Binder substitutions and their predicted effects against a YhcH/YjgK/YiaL family protein

The target was a YhcH/YjgK/YiaL family protein from Synergistales.

Target sequence: MIRTTVTEINRYFCLGRGIKLAVDFIKNSDLASLPPGRYPIDGAKVFALIQEVRTIFSEEALFENHFRSADLQMTISGEECVGYCPVAKLIKSGSYNEATDVQNYTGQADCIMQNKANESVSIFFPEDGHQPYVTRDISQPIKKIVVRINMEYIDS

Starting minibinder sequence: MIELEELSPEVRKLVEEIADEAEKHHRVYAGDMLDDDGEEVLFSVYMTEDGNVYARFDDGRLVKIR

All structures and binding effects described here were predicted by computation, and none was measured.

Design 1. L42F gave a better predicted binder than the starting sequence and became the baseline. In the binder's second strand, Leu42 had rested against target Ala44, and Phe42 reached target Arg38 as well. The broad ring probably covered more of that surface. Elsewhere, binder His26 met target Ile56, binder Val28 met target Leu49, and binder Glu49 formed a salt bridge with target Arg54.

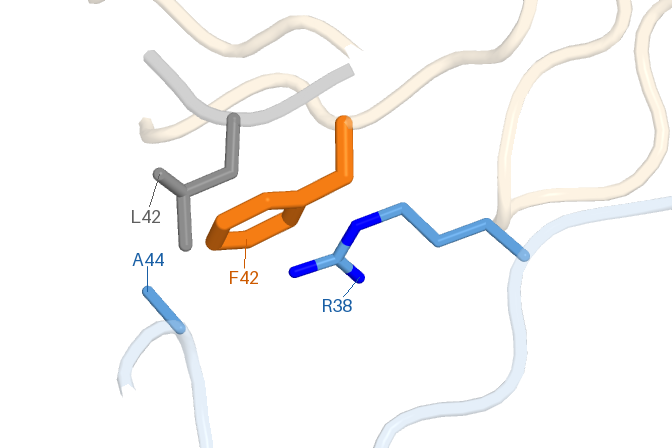
L42F beside target Arg38 and Ala44, with the old side chain in gray, the new one in orange and target residues in blue. Each close-up shows one of several predicted models, with close polar atoms joined by dashes; some don't hold up in repeat predictions, and the text doesn't count them.

Design 2. E21N scored far below the baseline. Glu21, in the binder's first helix, had only grazed target Asn104, and Asn21 made no lasting contact. The binder shifted, separating its Arg27 from target Pro132 and breaking the salt bridge to target Arg54. Asparagine suits helices less well than glutamate, which may have contributed.

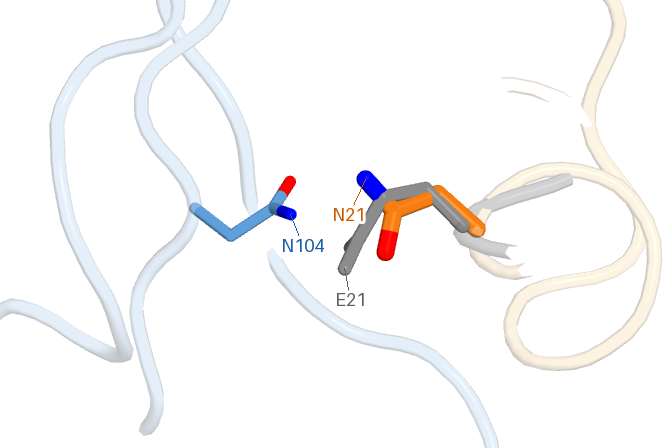
E21N near target Asn104.

Design 3. I18M was predicted to be severely damaging. Ile18, also in the binder's first helix, had packed against target Thr100, but the methionine variant had no reliable placement on the target. A branched side chain may fill this spot better than a long, flexible one.

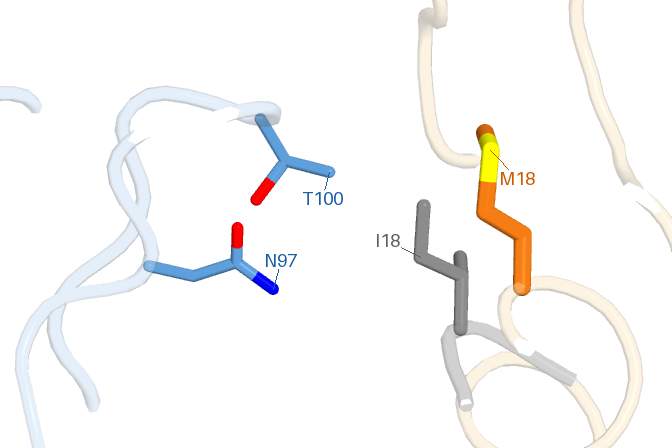
I18M with target Asn97 and Thr100.

Design 4. With D32P, predicted affinity was much lower. Asp32, in the binder's first strand, had shared a main-chain hydrogen bond with target Ala99, and the variant yielded no dependable complex. Proline lacks an amide hydrogen and restricts the backbone, so it plausibly disrupted that pairing.

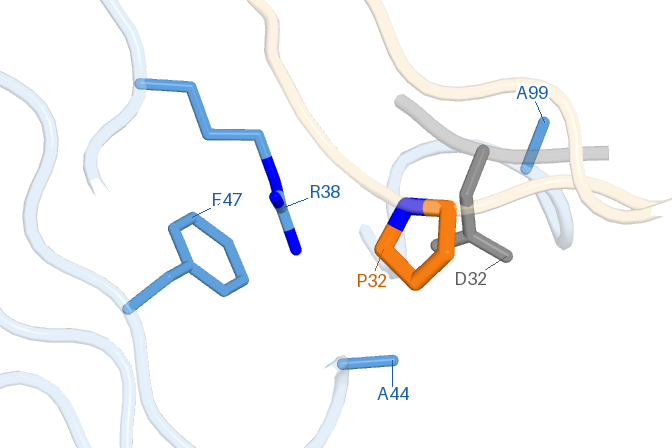
D32P laid onto the baseline pose, with target Arg38, Ala44, Phe47 and Ala99.

Design 5. A30P made a poorer predicted binder. Like alanine, proline at this first-strand position touched target Phe47 and Leu49. However, binder His25 and Arg27 lost their contacts with target Leu62, and binder His26 left target Ile56, although binder Val28 gained a backbone hydrogen bond to target Gln51. The cost may have come from rearranging the stretch before the strand.

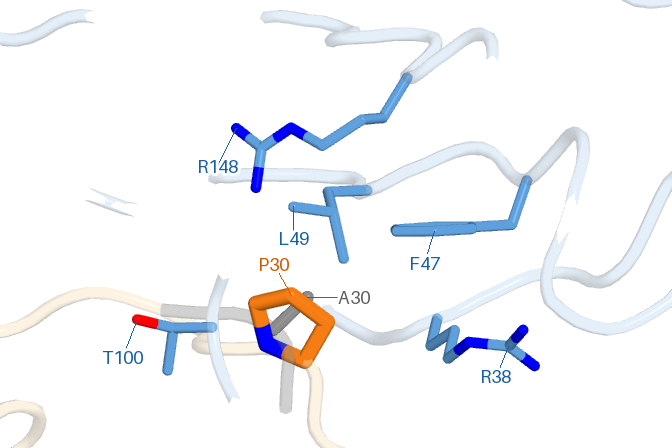
A30P among target residues including Phe47 and Leu49.

Design 6. Together, Y29D, S44T and E49L were predicted to diminish binding greatly. Binder Tyr29 had lain against target Thr100 and Val102, binder Ser44 had skimmed target Gly37, Arg38 and Leu49, and binder Glu49 had paired with target Arg54. The new complex was too uncertain to interpret. Trading a packed ring for a short, charged side chain could be costly, but no substitution was isolated.

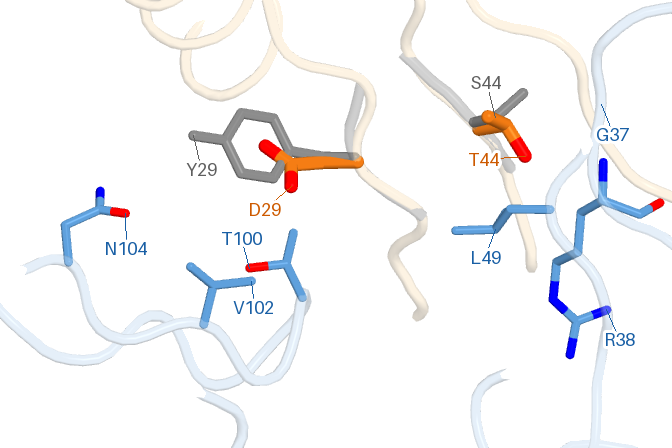
Y29D and S44T with target Gly37, Arg38, Leu49, Thr100, Val102 and Asn104.

Design 7. F43D scored far below the baseline. Phe43, in the binder's second strand, had made only glancing contact with target Arg38, so the interface hardly explained why the variant could not be reliably positioned. The ring may instead have supported the binder's own fold.

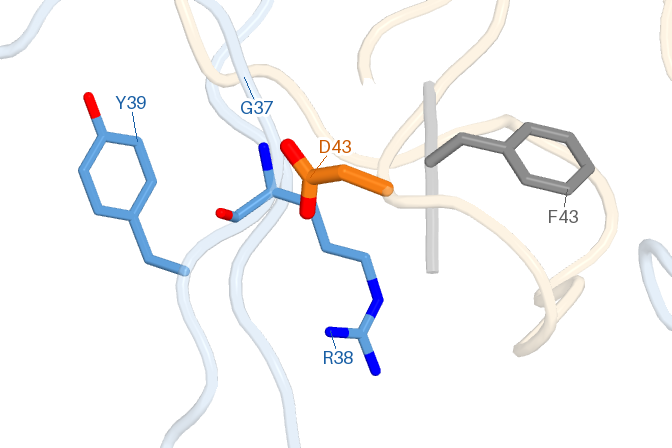
F43D overlaid on the baseline pose near target Gly37, Arg38 and Tyr39.

Design 8. F42R was a much poorer predicted binder. Binder Phe42 had covered target Arg38 and Ala44, whereas arginine left the binding arrangement unresolved. Losing the ring while placing a positive charge beside target Arg38 was a likely cause.

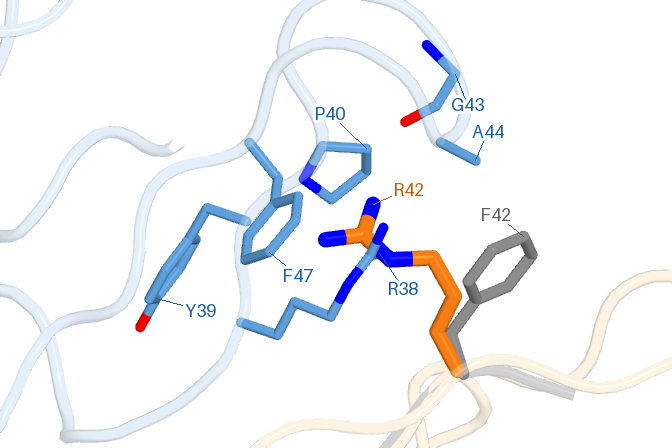
F42R superimposed on the baseline pose, with target residues including Arg38 and Ala44.

Design 9. R27Y was predicted to be highly damaging. From a binder loop, Arg27 had formed a salt bridge with target Glu64, hydrogen-bonded to the backbone of target Leu62, and leaned on target Pro132 and Tyr133. No convincing complex emerged with tyrosine, which presumably could not replace arginine's combination of reach and positive charge.

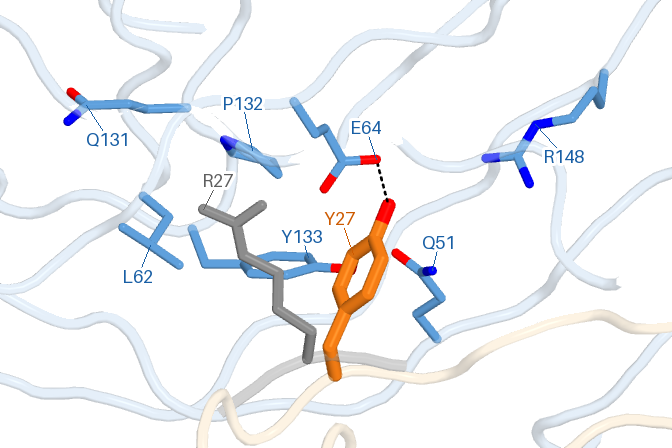
R27Y amid target residues including Leu62, Glu64, Pro132 and Tyr133.

Design 10. Predicted affinity was far lower with A30I. The methyl group of binder Ala30 had fitted against target Phe47 and Leu49, but the isoleucine variant could not be placed with confidence. There was probably too little room for a bulkier side chain, even a hydrophobic one.

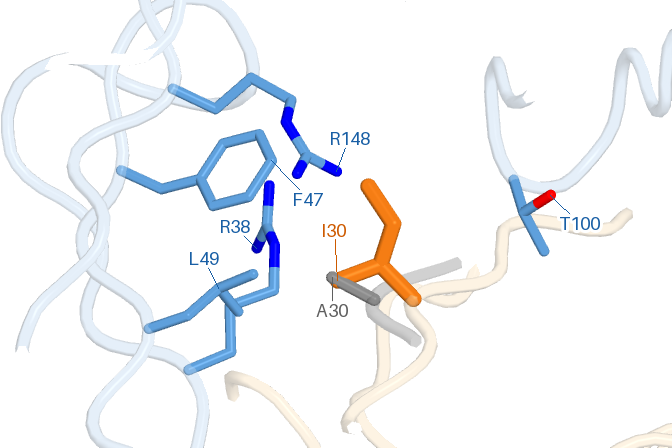
A30I with target Arg38, Phe47, Leu49, Thr100 and Arg148.

Design 11. The combination of A30D, G31V and D58N scored far below the baseline. Binder Ala30 had faced target Phe47 and Leu49, binder Gly31 had brushed target Ala99 and Thr100, and binder Asp58 had formed a salt bridge with target Arg38. No trustworthy contacts could be read from the variant. Charge against a hydrophobic patch, added bulk or the missing ion pair could each have contributed.

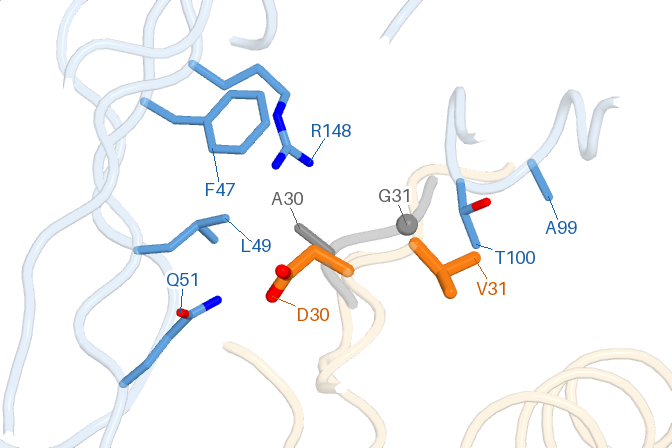
A30D and G31V near target residues including Phe47, Leu49, Ala99 and Thr100.

Design 12. D58N alone was predicted to diminish binding sharply. Asparagine kept roughly the shape of this binder loop residue but removed the charge that had paired with target Arg38, and the pose became uncertain. This suggested that the salt bridge mattered. It also left the effects of A30D and G31V unknown, since D58N sufficed for a large loss.

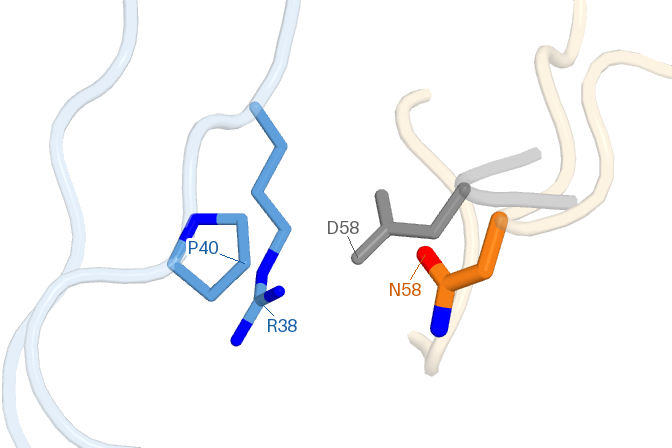
D58N laid onto the baseline pose beside target Arg38 and Pro40.

Design 13. L14M was predicted to be advantageous and joined L42F in the baseline. In the binder's first helix, both leucine and methionine packed against target Ala99. The flexible methionine may have fitted more comfortably, but the unchanged contacts did not explain the gain.

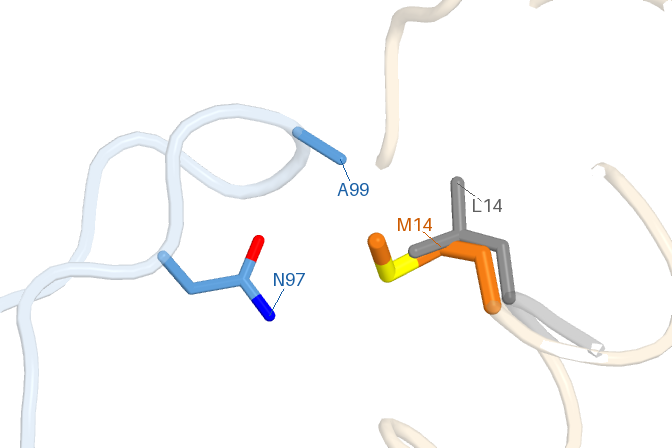
L14M beside target Asn97 and Ala99.

Design 14. V28K gave a far poorer predicted binder than the new baseline. Val28, in a binder loop, had nestled against target Leu49 and Gln51, while the lysine variant had no well-defined binding mode. Burying a charge beside a hydrophobic side chain was probably unfavorable.

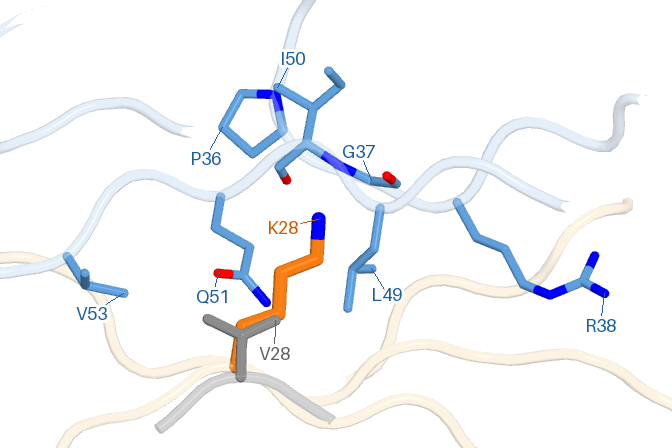
V28K overlaid on the baseline pose, with target residues including Gly37, Leu49 and Gln51.

Design 15. With R27E, S44F and E49V, predicted affinity was much lower. Binder Glu27 still touched target Tyr133 but put a negative charge near target Glu64, formerly its salt-bridge partner. Binder Phe44 packed against target Pro36, Gly37 and Leu49, while binder Val28 lost contact with that leucine. Binder Val49 gave up the interaction with target Arg54. Charge repulsion was a plausible cause, consistent with R27Y also removing the positive charge, though the three effects were not separated.

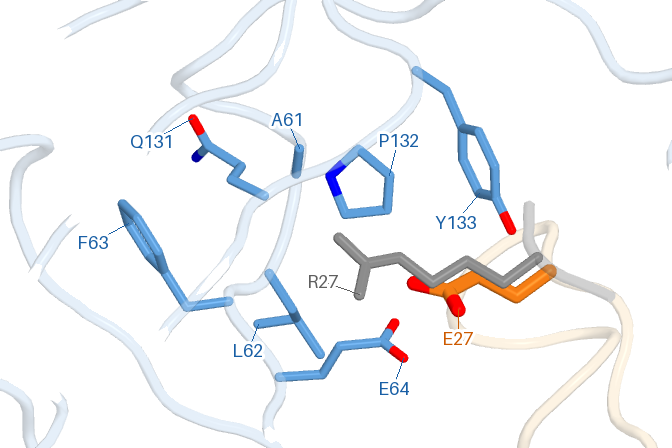
R27E among target residues including Leu62, Glu64 and Tyr133.

Design 16. F42Q was predicted to be strongly damaging. Binder Gln42 touched target Arg38 and Ala44 just as phenylalanine had, so keeping the same neighbors was not enough. Taken with leucine and arginine, this suggested a preference for a broad nonpolar surface here.

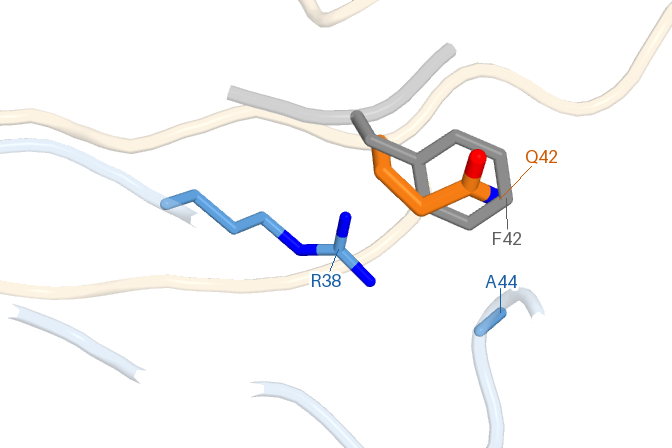
F42Q next to target Arg38 and Ala44.

Design 17. I18L, V28F and E49L were jointly predicted to boost binding, and all three entered the baseline. Binder Leu18 stayed against target Thr100, and binder Phe28 reached target Gly37 in addition to Leu49 and Gln51. In its loop, binder Leu49 exchanged the salt bridge for a backbone hydrogen bond to target Arg54 and packing against target Glu52, Val53 and Pro141. Binder Tyr46 also met target Pro36, while binder Ala30 parted from target Phe47. Wider packing may have outweighed the lost ion pair, but no single substitution could be credited. E49L had also appeared in design 6, suggesting that the loss there involved its companions.

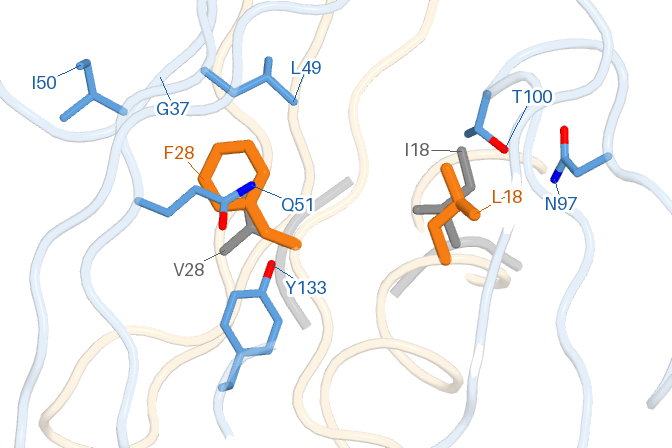
V28F and I18L with target residues including Gly37, Leu49, Gln51 and Thr100.

Design 18. I65V was predicted to be tolerated, scoring about level with the baseline, and was not carried forward. Neither side chain at this position in the binder's fourth strand made sustained contact with the target. Binder Ala30 regained its contact with target Phe47, without evident benefit.

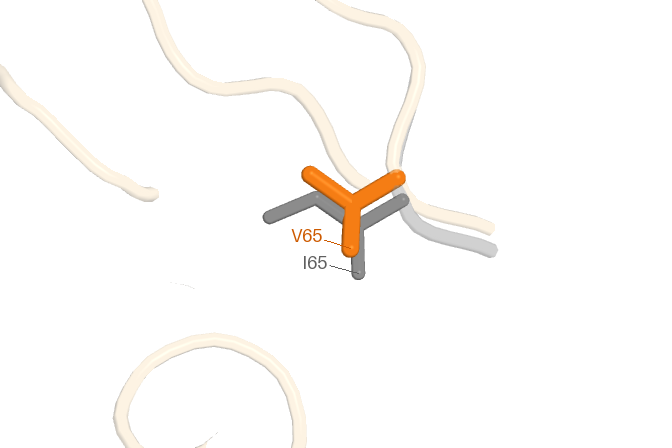
I65V, with no target residue close enough to be drawn.

The best overall was design 17, which carried L14M, I18L, V28F, L42F and E49L. It was a far better predicted binder than the start, with a confidently modelled interface.

Final sequence: MIELEELSPEVRKMVEELADEAEKHHRFYAGDMLDDDGEEVFFSVYMTLDGNVYARFDDGRLVKIR

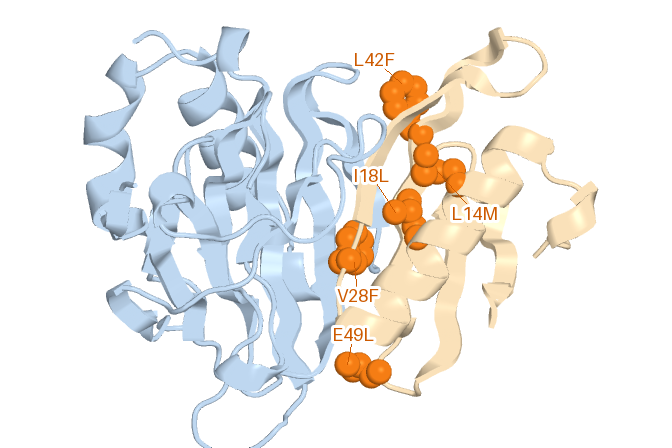
The final complex, with the target in pale blue, the binder in pale orange and side chains that differ from the start as orange spheres.

Against this target, the predictions favored two charged anchors on the binder: Arg27 facing target Glu64, and Asp58 facing target Arg38. Around them they favored nonpolar packing, with binder Phe42 against target Arg38 and Ala44, and binder Met14 against target Ala99. Binder Leu18, Phe28 and Leu49 were favored as a set, covering the target around Thr100, Gln51 and Val53, respectively. The binder's first strand did best with a small Ala30 against target Leu49 and a backbone at position 32 able to pair with target Ala99. Evidence for keeping binder Tyr29 and Gly31 came only from combined substitutions.

The predictions argued against removing either anchor's charge, and against giving the binder proline at 30 or 32, bulk at 30, lysine at 28, methionine at 18, or a polar side chain at 42. They also favored retaining binder Glu21 and Phe43, where the replacements tried were very costly even though both residues scarcely reached the target.